# Exploring a minibinder against ELF, swap by swap

The starting design was a 75-residue helical minibinder, modelled with its first two helices lying across the strands and loops of ELF, a protein from Enterobacterales.

Target sequence: MKFNSAVLSLVAAGLFSVAAHADTTVAGGTIKFEGQVVDAACSVFADSMDQTVTLDQVTASKLATAGTAAGQQKSFNIKLEDCDTTASQNASVTFIGQSDAVTSGALANTAGAGAATNVALQLYGADGAVLPLGTTSSTTTLIDGENILPFSVDYIATGAAATAGNVSAVATFSTTFS

Starting binder: DKYTKEEVIKIAEKKVEELEKKYKHVIQKNLKLVQKFYQSVFRAARKGLPKEELDKEIQELKEELEEKLEEKANQ

Helix 1 of the binder ran from the target's acidic E81, D82 and E146, past F45 and K79, to Q73. Helix 2 stretched from the target's A126 and P150, over I148, to the loop holding I143 and D144.

These structures and outcomes all come from computer prediction, and real binding may differ. Each trial altered the best design so far, called the template, and its swaps were kept only if they improved on it.

## Trial 1: K5R and Q35I

The complex with K5R and Q35I was predicted to be far looser than with the template. On helix 1, arginine kept lysine's salt bridges to the target's E81, D82 and E146. On helix 2, isoleucine touched the target's T140 and P150 but could not make glutamine's hydrogen bond to T140. The binder's K24 also lost its salt bridge to the target's D56. Either swap could be responsible.

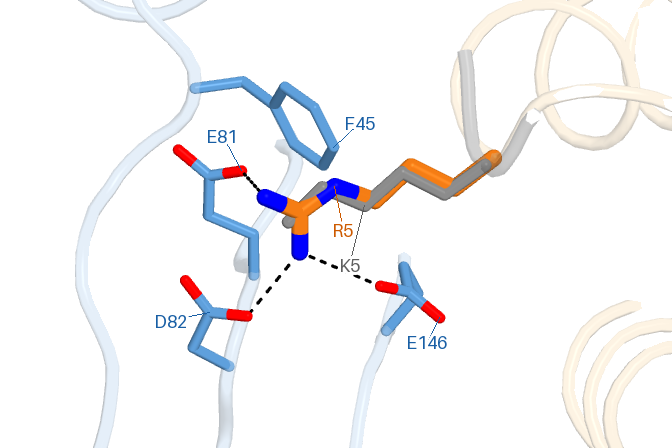
K5R beside the target's F45, E81, D82 and E146, with the old side chain in gray, the new one in orange and target residues in blue. The close-ups each come from a single predicted structure, whose polar contacts are dashed; only those that persist from model to model count as bonds in the text.

## Trial 2: L31I and Y38F

Introducing L31I and Y38F brought a steep decline in predicted binding. On helix 2, L31 had rested against the target's A126, P150 and F151, and Y38 against I148. The swaps moved a branch closer to the backbone and removed a hydroxyl, but the variant could not be placed reliably, so there were no new contacts to interpret.

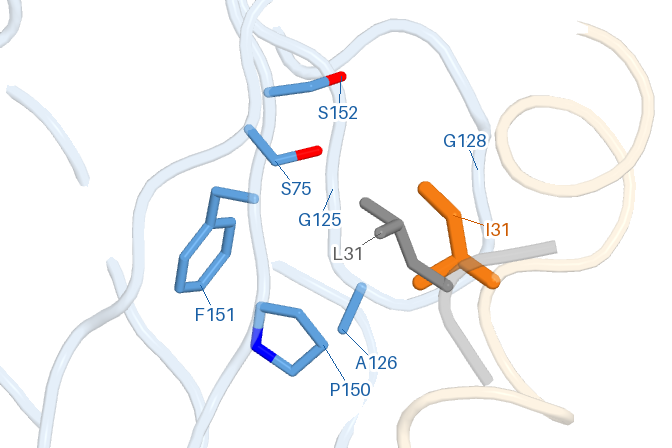
L31I near the target's A126, P150 and F151.

## Trial 3: L31W and K32Y

L31W and K32Y produced much weaker modelled binding. Tryptophan kept the target's A126 and P150 and reached S75, but lost F151. Y32 made a backbone hydrogen bond with the target's A126, while giving up lysine's packing against A126 and D127. Two large rings may have been too much for this corner.

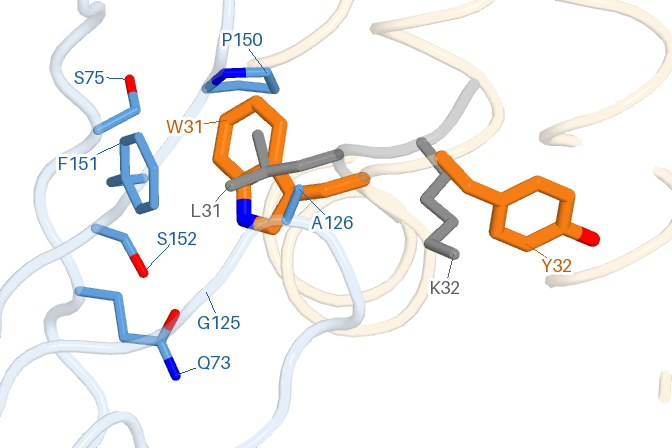
L31W and K32Y with the target's S75, A126, P150 and F151.

## Trial 4: E13L and Y38N

The computed effect of E13L and Y38N was strongly detrimental. On helix 1, E13 had formed a hydrogen bond to the target's N77 and a salt bridge to K79; leucine traded both for packing on I148. Meanwhile, the short N38 only grazed I148, which tyrosine had leaned against. Either loss could plausibly have hurt.

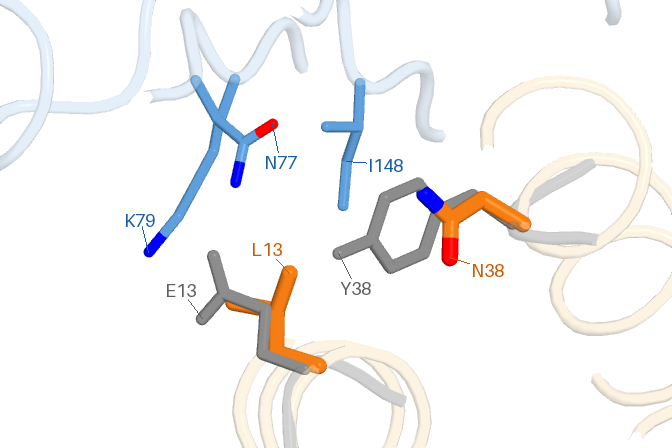
E13L and Y38N near the target's N77, K79 and I148.

## Trial 5: Q35Y

With Q35Y, the complex was expected to be looser than with the template. Tyrosine lay against the target's T140 and P150 without reproducing glutamine's hydrogen bond to T140. Nearby, the binder's K32 and F42 slipped off the target's A126 and N147, respectively, suggesting that the ring disturbed how helix 2 sat.

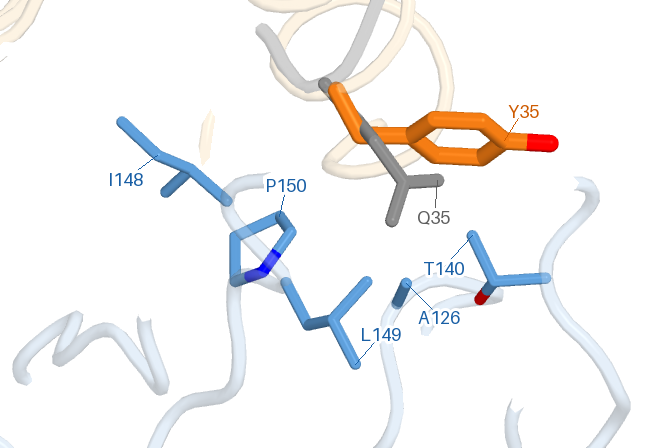
Q35Y beside the target's T140 and P150.

## Trial 6: L31I and F42Y

Combining L31I with F42Y led to a large drop in predicted binding. F42, further along helix 2, had covered the target's E146, N147 and I148. No dependable binding arrangement emerged, so the added hydroxyl could not be judged. This trial shared L31I with trial 2, which made that swap a suspect.

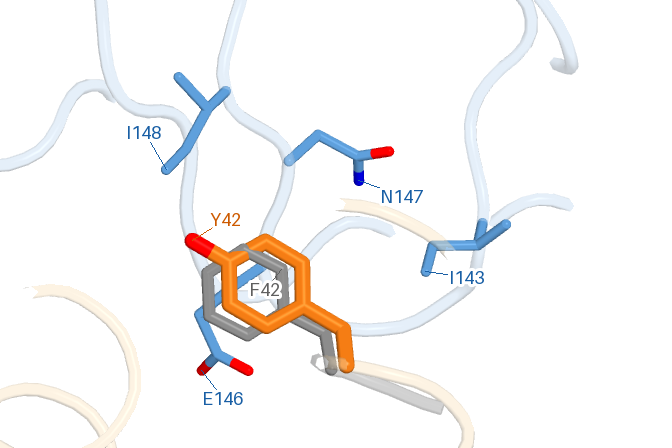
F42Y near the target's E146, N147 and I148.

## Trial 7: K5E and K24H

K5E and K24H gave far weaker computed binding. Glutamate erased the salt bridges to the target's E81, D82 and E146, and put a negative charge beside E146. Further along helix 1, histidine lost lysine's bridge to the target's D56 and merely brushed Q73. Both swaps removed charge pairing, a likely reason for the decline.

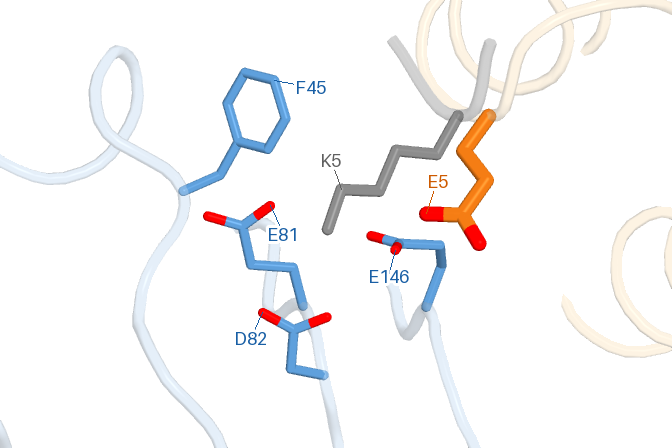
K5E facing the target's E81, D82 and E146.

## Trial 8: Y38W and R46A

The predicted effect of Y38W and R46A was unfavorable. Tryptophan packed on the target's I148 as tyrosine had, but alanine was too short to keep arginine's contact with D144. The binder's E13 also lost its hydrogen bond to the target's N77. The cost could not be assigned to either swap alone.

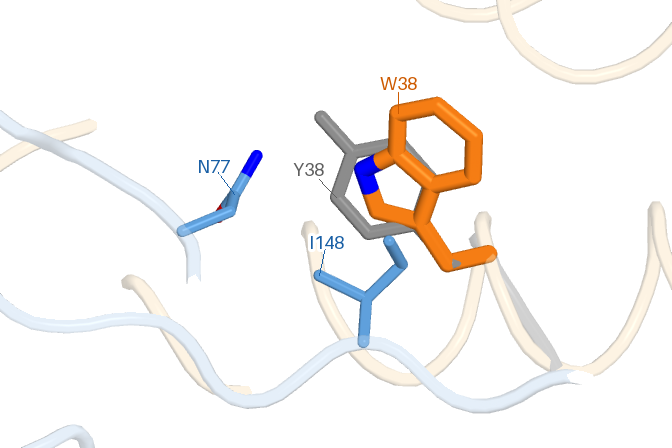
Y38W beside the target's N77 and I148.

## Trial 9: Q35N

The complex bearing Q35N was modelled as much looser than the template's. Asparagine has the same amide as glutamine on a chain one carbon shorter. It still touched the target's P150 but no longer hydrogen bonded to T140. Together with the isoleucine and tyrosine variants, this suggested that the site suits glutamine's combination of reach, flexibility and polarity.

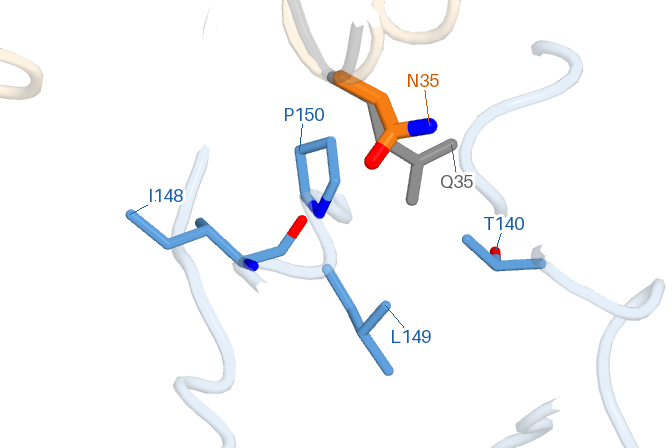
Q35N near the target's T140 and P150.

## Trial 10: I9V and Q28M

Introducing I9V and Q28M improved predicted binding. On helix 1, the smaller valine kept the target's F45 and K79 and added I148. Methionine gave up glutamine's hydrogen bond to the target's Q73 backbone but lay along Q73, K74 and S75.

Broader packing may explain the gain, though neither swap was tested alone. The binder's Q35 lost its bond to the target's T140 here, so that bond was evidently not essential. Both swaps entered the template.

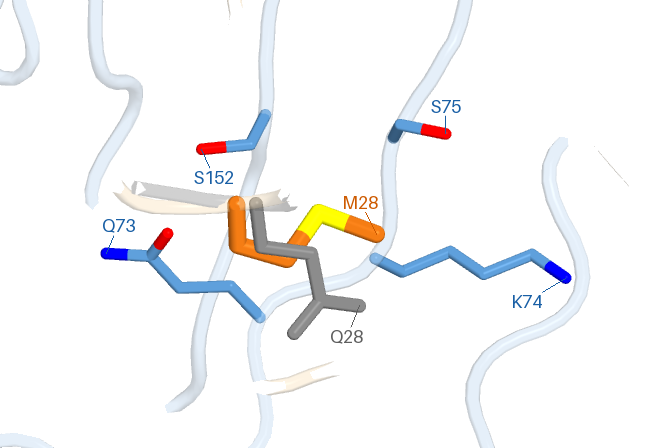
Q28M alongside the target's Q73, K74 and S75.

## Trial 11: L31I

On its own, L31I produced much weaker modelled binding. Isoleucine retained the target's A126 and P150 but lost F151, and the neighboring binder residue K32 lost a backbone hydrogen bond to A126. Leucine's shape probably fits this spot better than its isomer's. This swap may have been enough to account for trials 2 and 6.

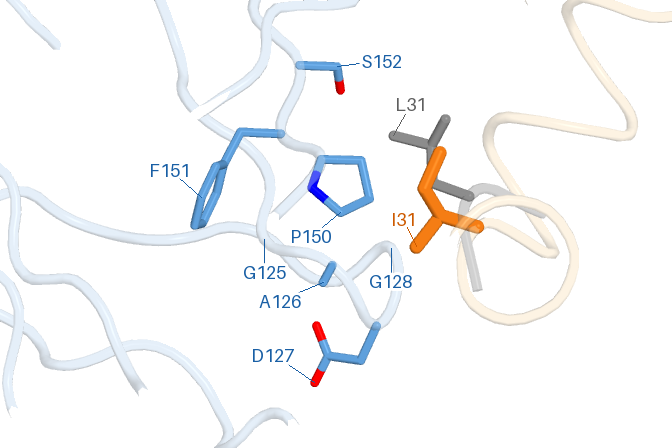
L31I with the target's A126, P150 and F151.

## Trial 12: R43K

The computed effect of R43K was essentially neutral. On helix 2, lysine rested on the target's I143 just as arginine had, presumably because both offer a long hydrocarbon stem. The template kept R43.

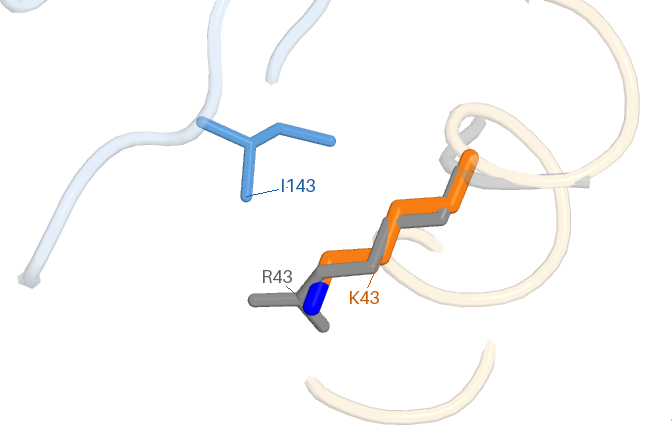
R43K beside the target's I143.

## Trial 13: Q39Y

With Q39Y, the complex was predicted to be looser than with the template. On helix 2, glutamine had touched the target's I143 and hydrogen bonded to the T141 backbone. Tyrosine packed on T140, I143 and N147, and bonded to N147 and the I148 backbone instead. These richer contacts did not explain the decline, although the T141 bond was gone, as was the backbone bond from the binder's K32 to the target's A126.

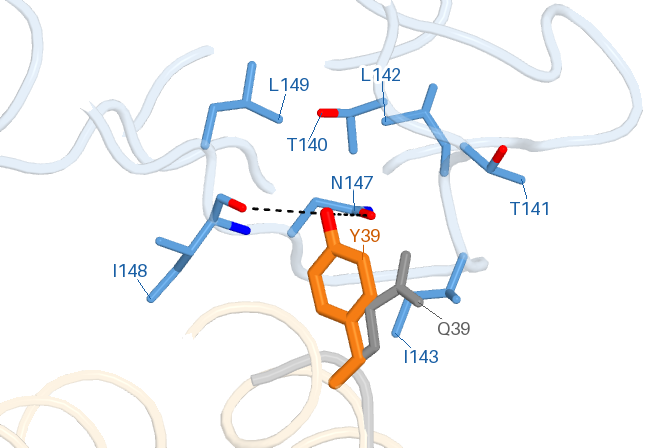
Q39Y among the target's T140, T141, I143, N147 and I148.

## Trial 14: M28N

Introducing M28N brought no real shift in predicted binding. Asparagine stayed against the target's Q73 and exchanged methionine's packing on K74 and S75 for hydrogen bonds to S75 and the Q73 backbone. This stretch of ELF seemed to accept either kind of contact. M28 stayed in the template.

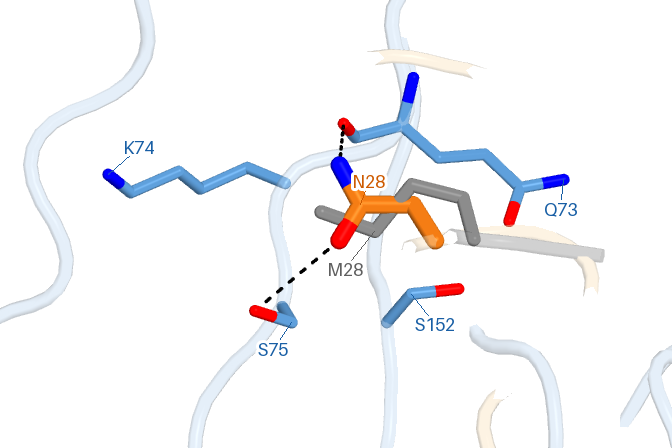
M28N alongside the target's Q73, K74 and S75.

## Trial 15: F42I

F42I produced tighter modelled binding. Phenylalanine had packed on the target's E146 and I148, whereas isoleucine sat against I143 and E146. Elsewhere, the binder's V9 reached the target's E146, and Q35 regained its hydrogen bond to T140. A compact hydrophobic side chain may have let both helices settle more comfortably. The swap joined the template.

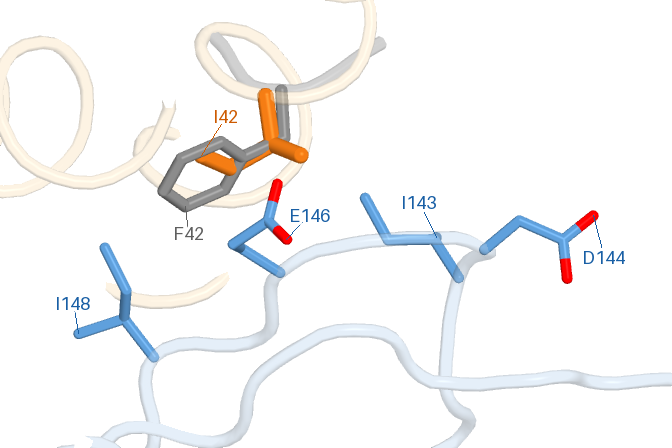
F42I near the target's I143, E146 and I148.

## Trial 16: V9Y and M28T

The predicted effect of V9Y and M28T was heavily detrimental. Tyrosine kept valine's packing partners and added a hydrogen bond to the target's E81. Threonine bonded to the target's Q73 but left K74 and S75 behind. The binder's E13 also stopped packing on the target's K79, and Q35 lost its bond to T140. Crowding at position 9 and poor reach at 28 were both possible causes.

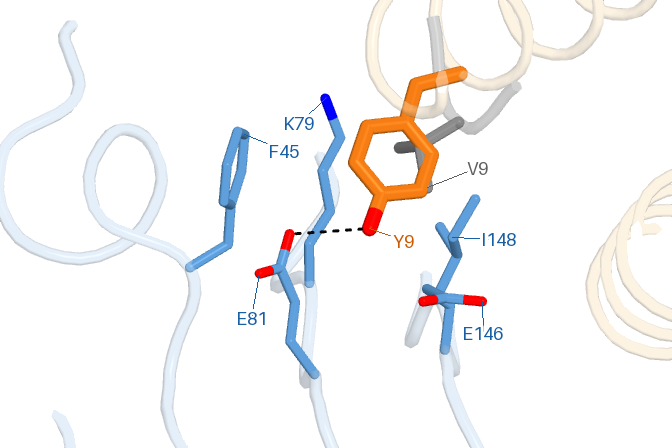
V9Y among the target's F45, K79, E81, E146 and I148.

## Trial 17: I42E

The complex carrying I42E was expected to be looser than the template's. Glutamate kept the target's I143 and E146, added G145 and hydrogen bonded to the E146 backbone. However, it also placed a negative charge next to that acidic residue, and repulsion probably outweighed the gains. The binder's Y38 lost a hydrogen bond to the target's N77 as well.

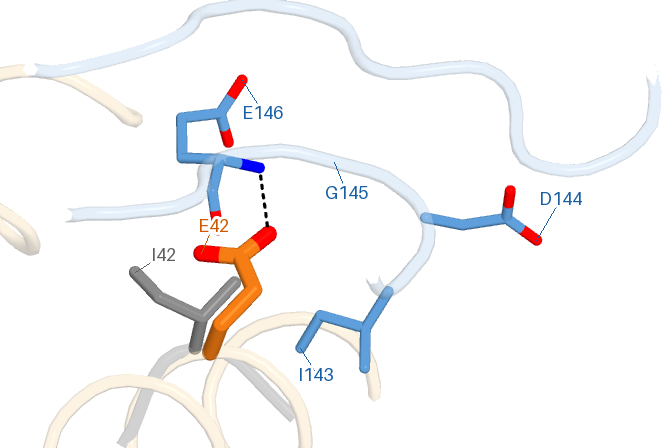
I42E beside the target's I143, G145 and E146.

## Trial 18: K5P and L31F

Introducing K5P and L31F caused a sharp fall in computed binding. Proline still touched the target's E146 but lost the salt bridge to D82. Phenylalanine kept leucine's partners and added the target's S75 and S152, yet the binder's K24, M28 and K32 lost contacts with the target's D56, K74 and D127, respectively. The ring may have displaced its neighbors, though the missing charge could also have mattered.

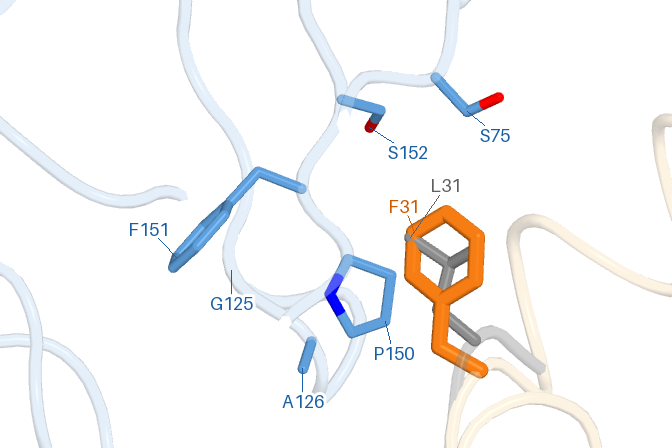
L31F with the target's S75, A126, P150, F151 and S152.

## The resulting design

The best design overall came from trial 15 and carried I9V, Q28M and F42I. It was predicted to bind far better than the starting design, with a confidently modelled interface.

Final binder: DKYTKEEVVKIAEKKVEELEKKYKHVIMKNLKLVQKFYQSVIRAARKGLPKEELDKEIQELKEELEEKLEEKANQ

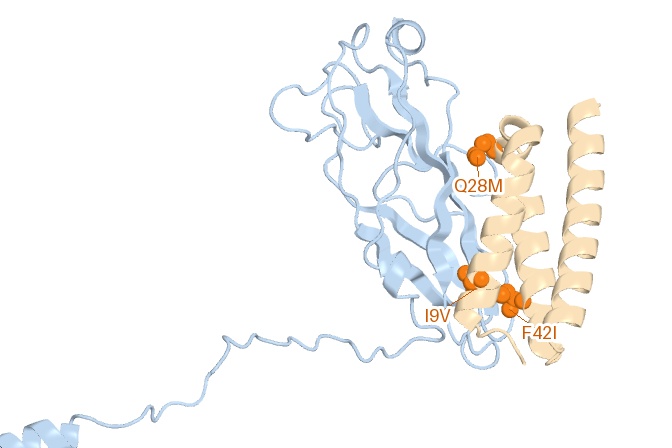
The whole final complex, with the target in pale blue, the binder in pale orange and side chains that differ from the start as orange spheres.

## What ELF wants from a binder

On helix 2, the predictions favor leucine at 31, against the target's A126, P150 and F151, and glutamines at 35 and 39, reaching T140 and the T141 backbone. They favor a compact hydrophobic residue at 42, beside the target's I143 and E146, and accept arginine or lysine at 43. Y38 on the target's I148 and R46 on D144 look worth keeping, though each was only changed alongside another residue.

On helix 1, the evidence came mostly from paired swaps. It points to lysines at 5 and 24 for the target's D82 and D56, glutamate at 13 for N77 and K79, and a small hydrophobic residue at 9 against F45 and I148. At 28, methionine and asparagine served about equally, each reaching the target's Q73 and S75.

The predictions argue against negative charge near the target's E146, isoleucine at binder position 31, asparagine at 35, and tyrosine at 35 or 39. Large rings at 9 and 31 look risky too. On this surface, side chains that touched more of the target often fared worse, so the models appear to reward fit above bulk.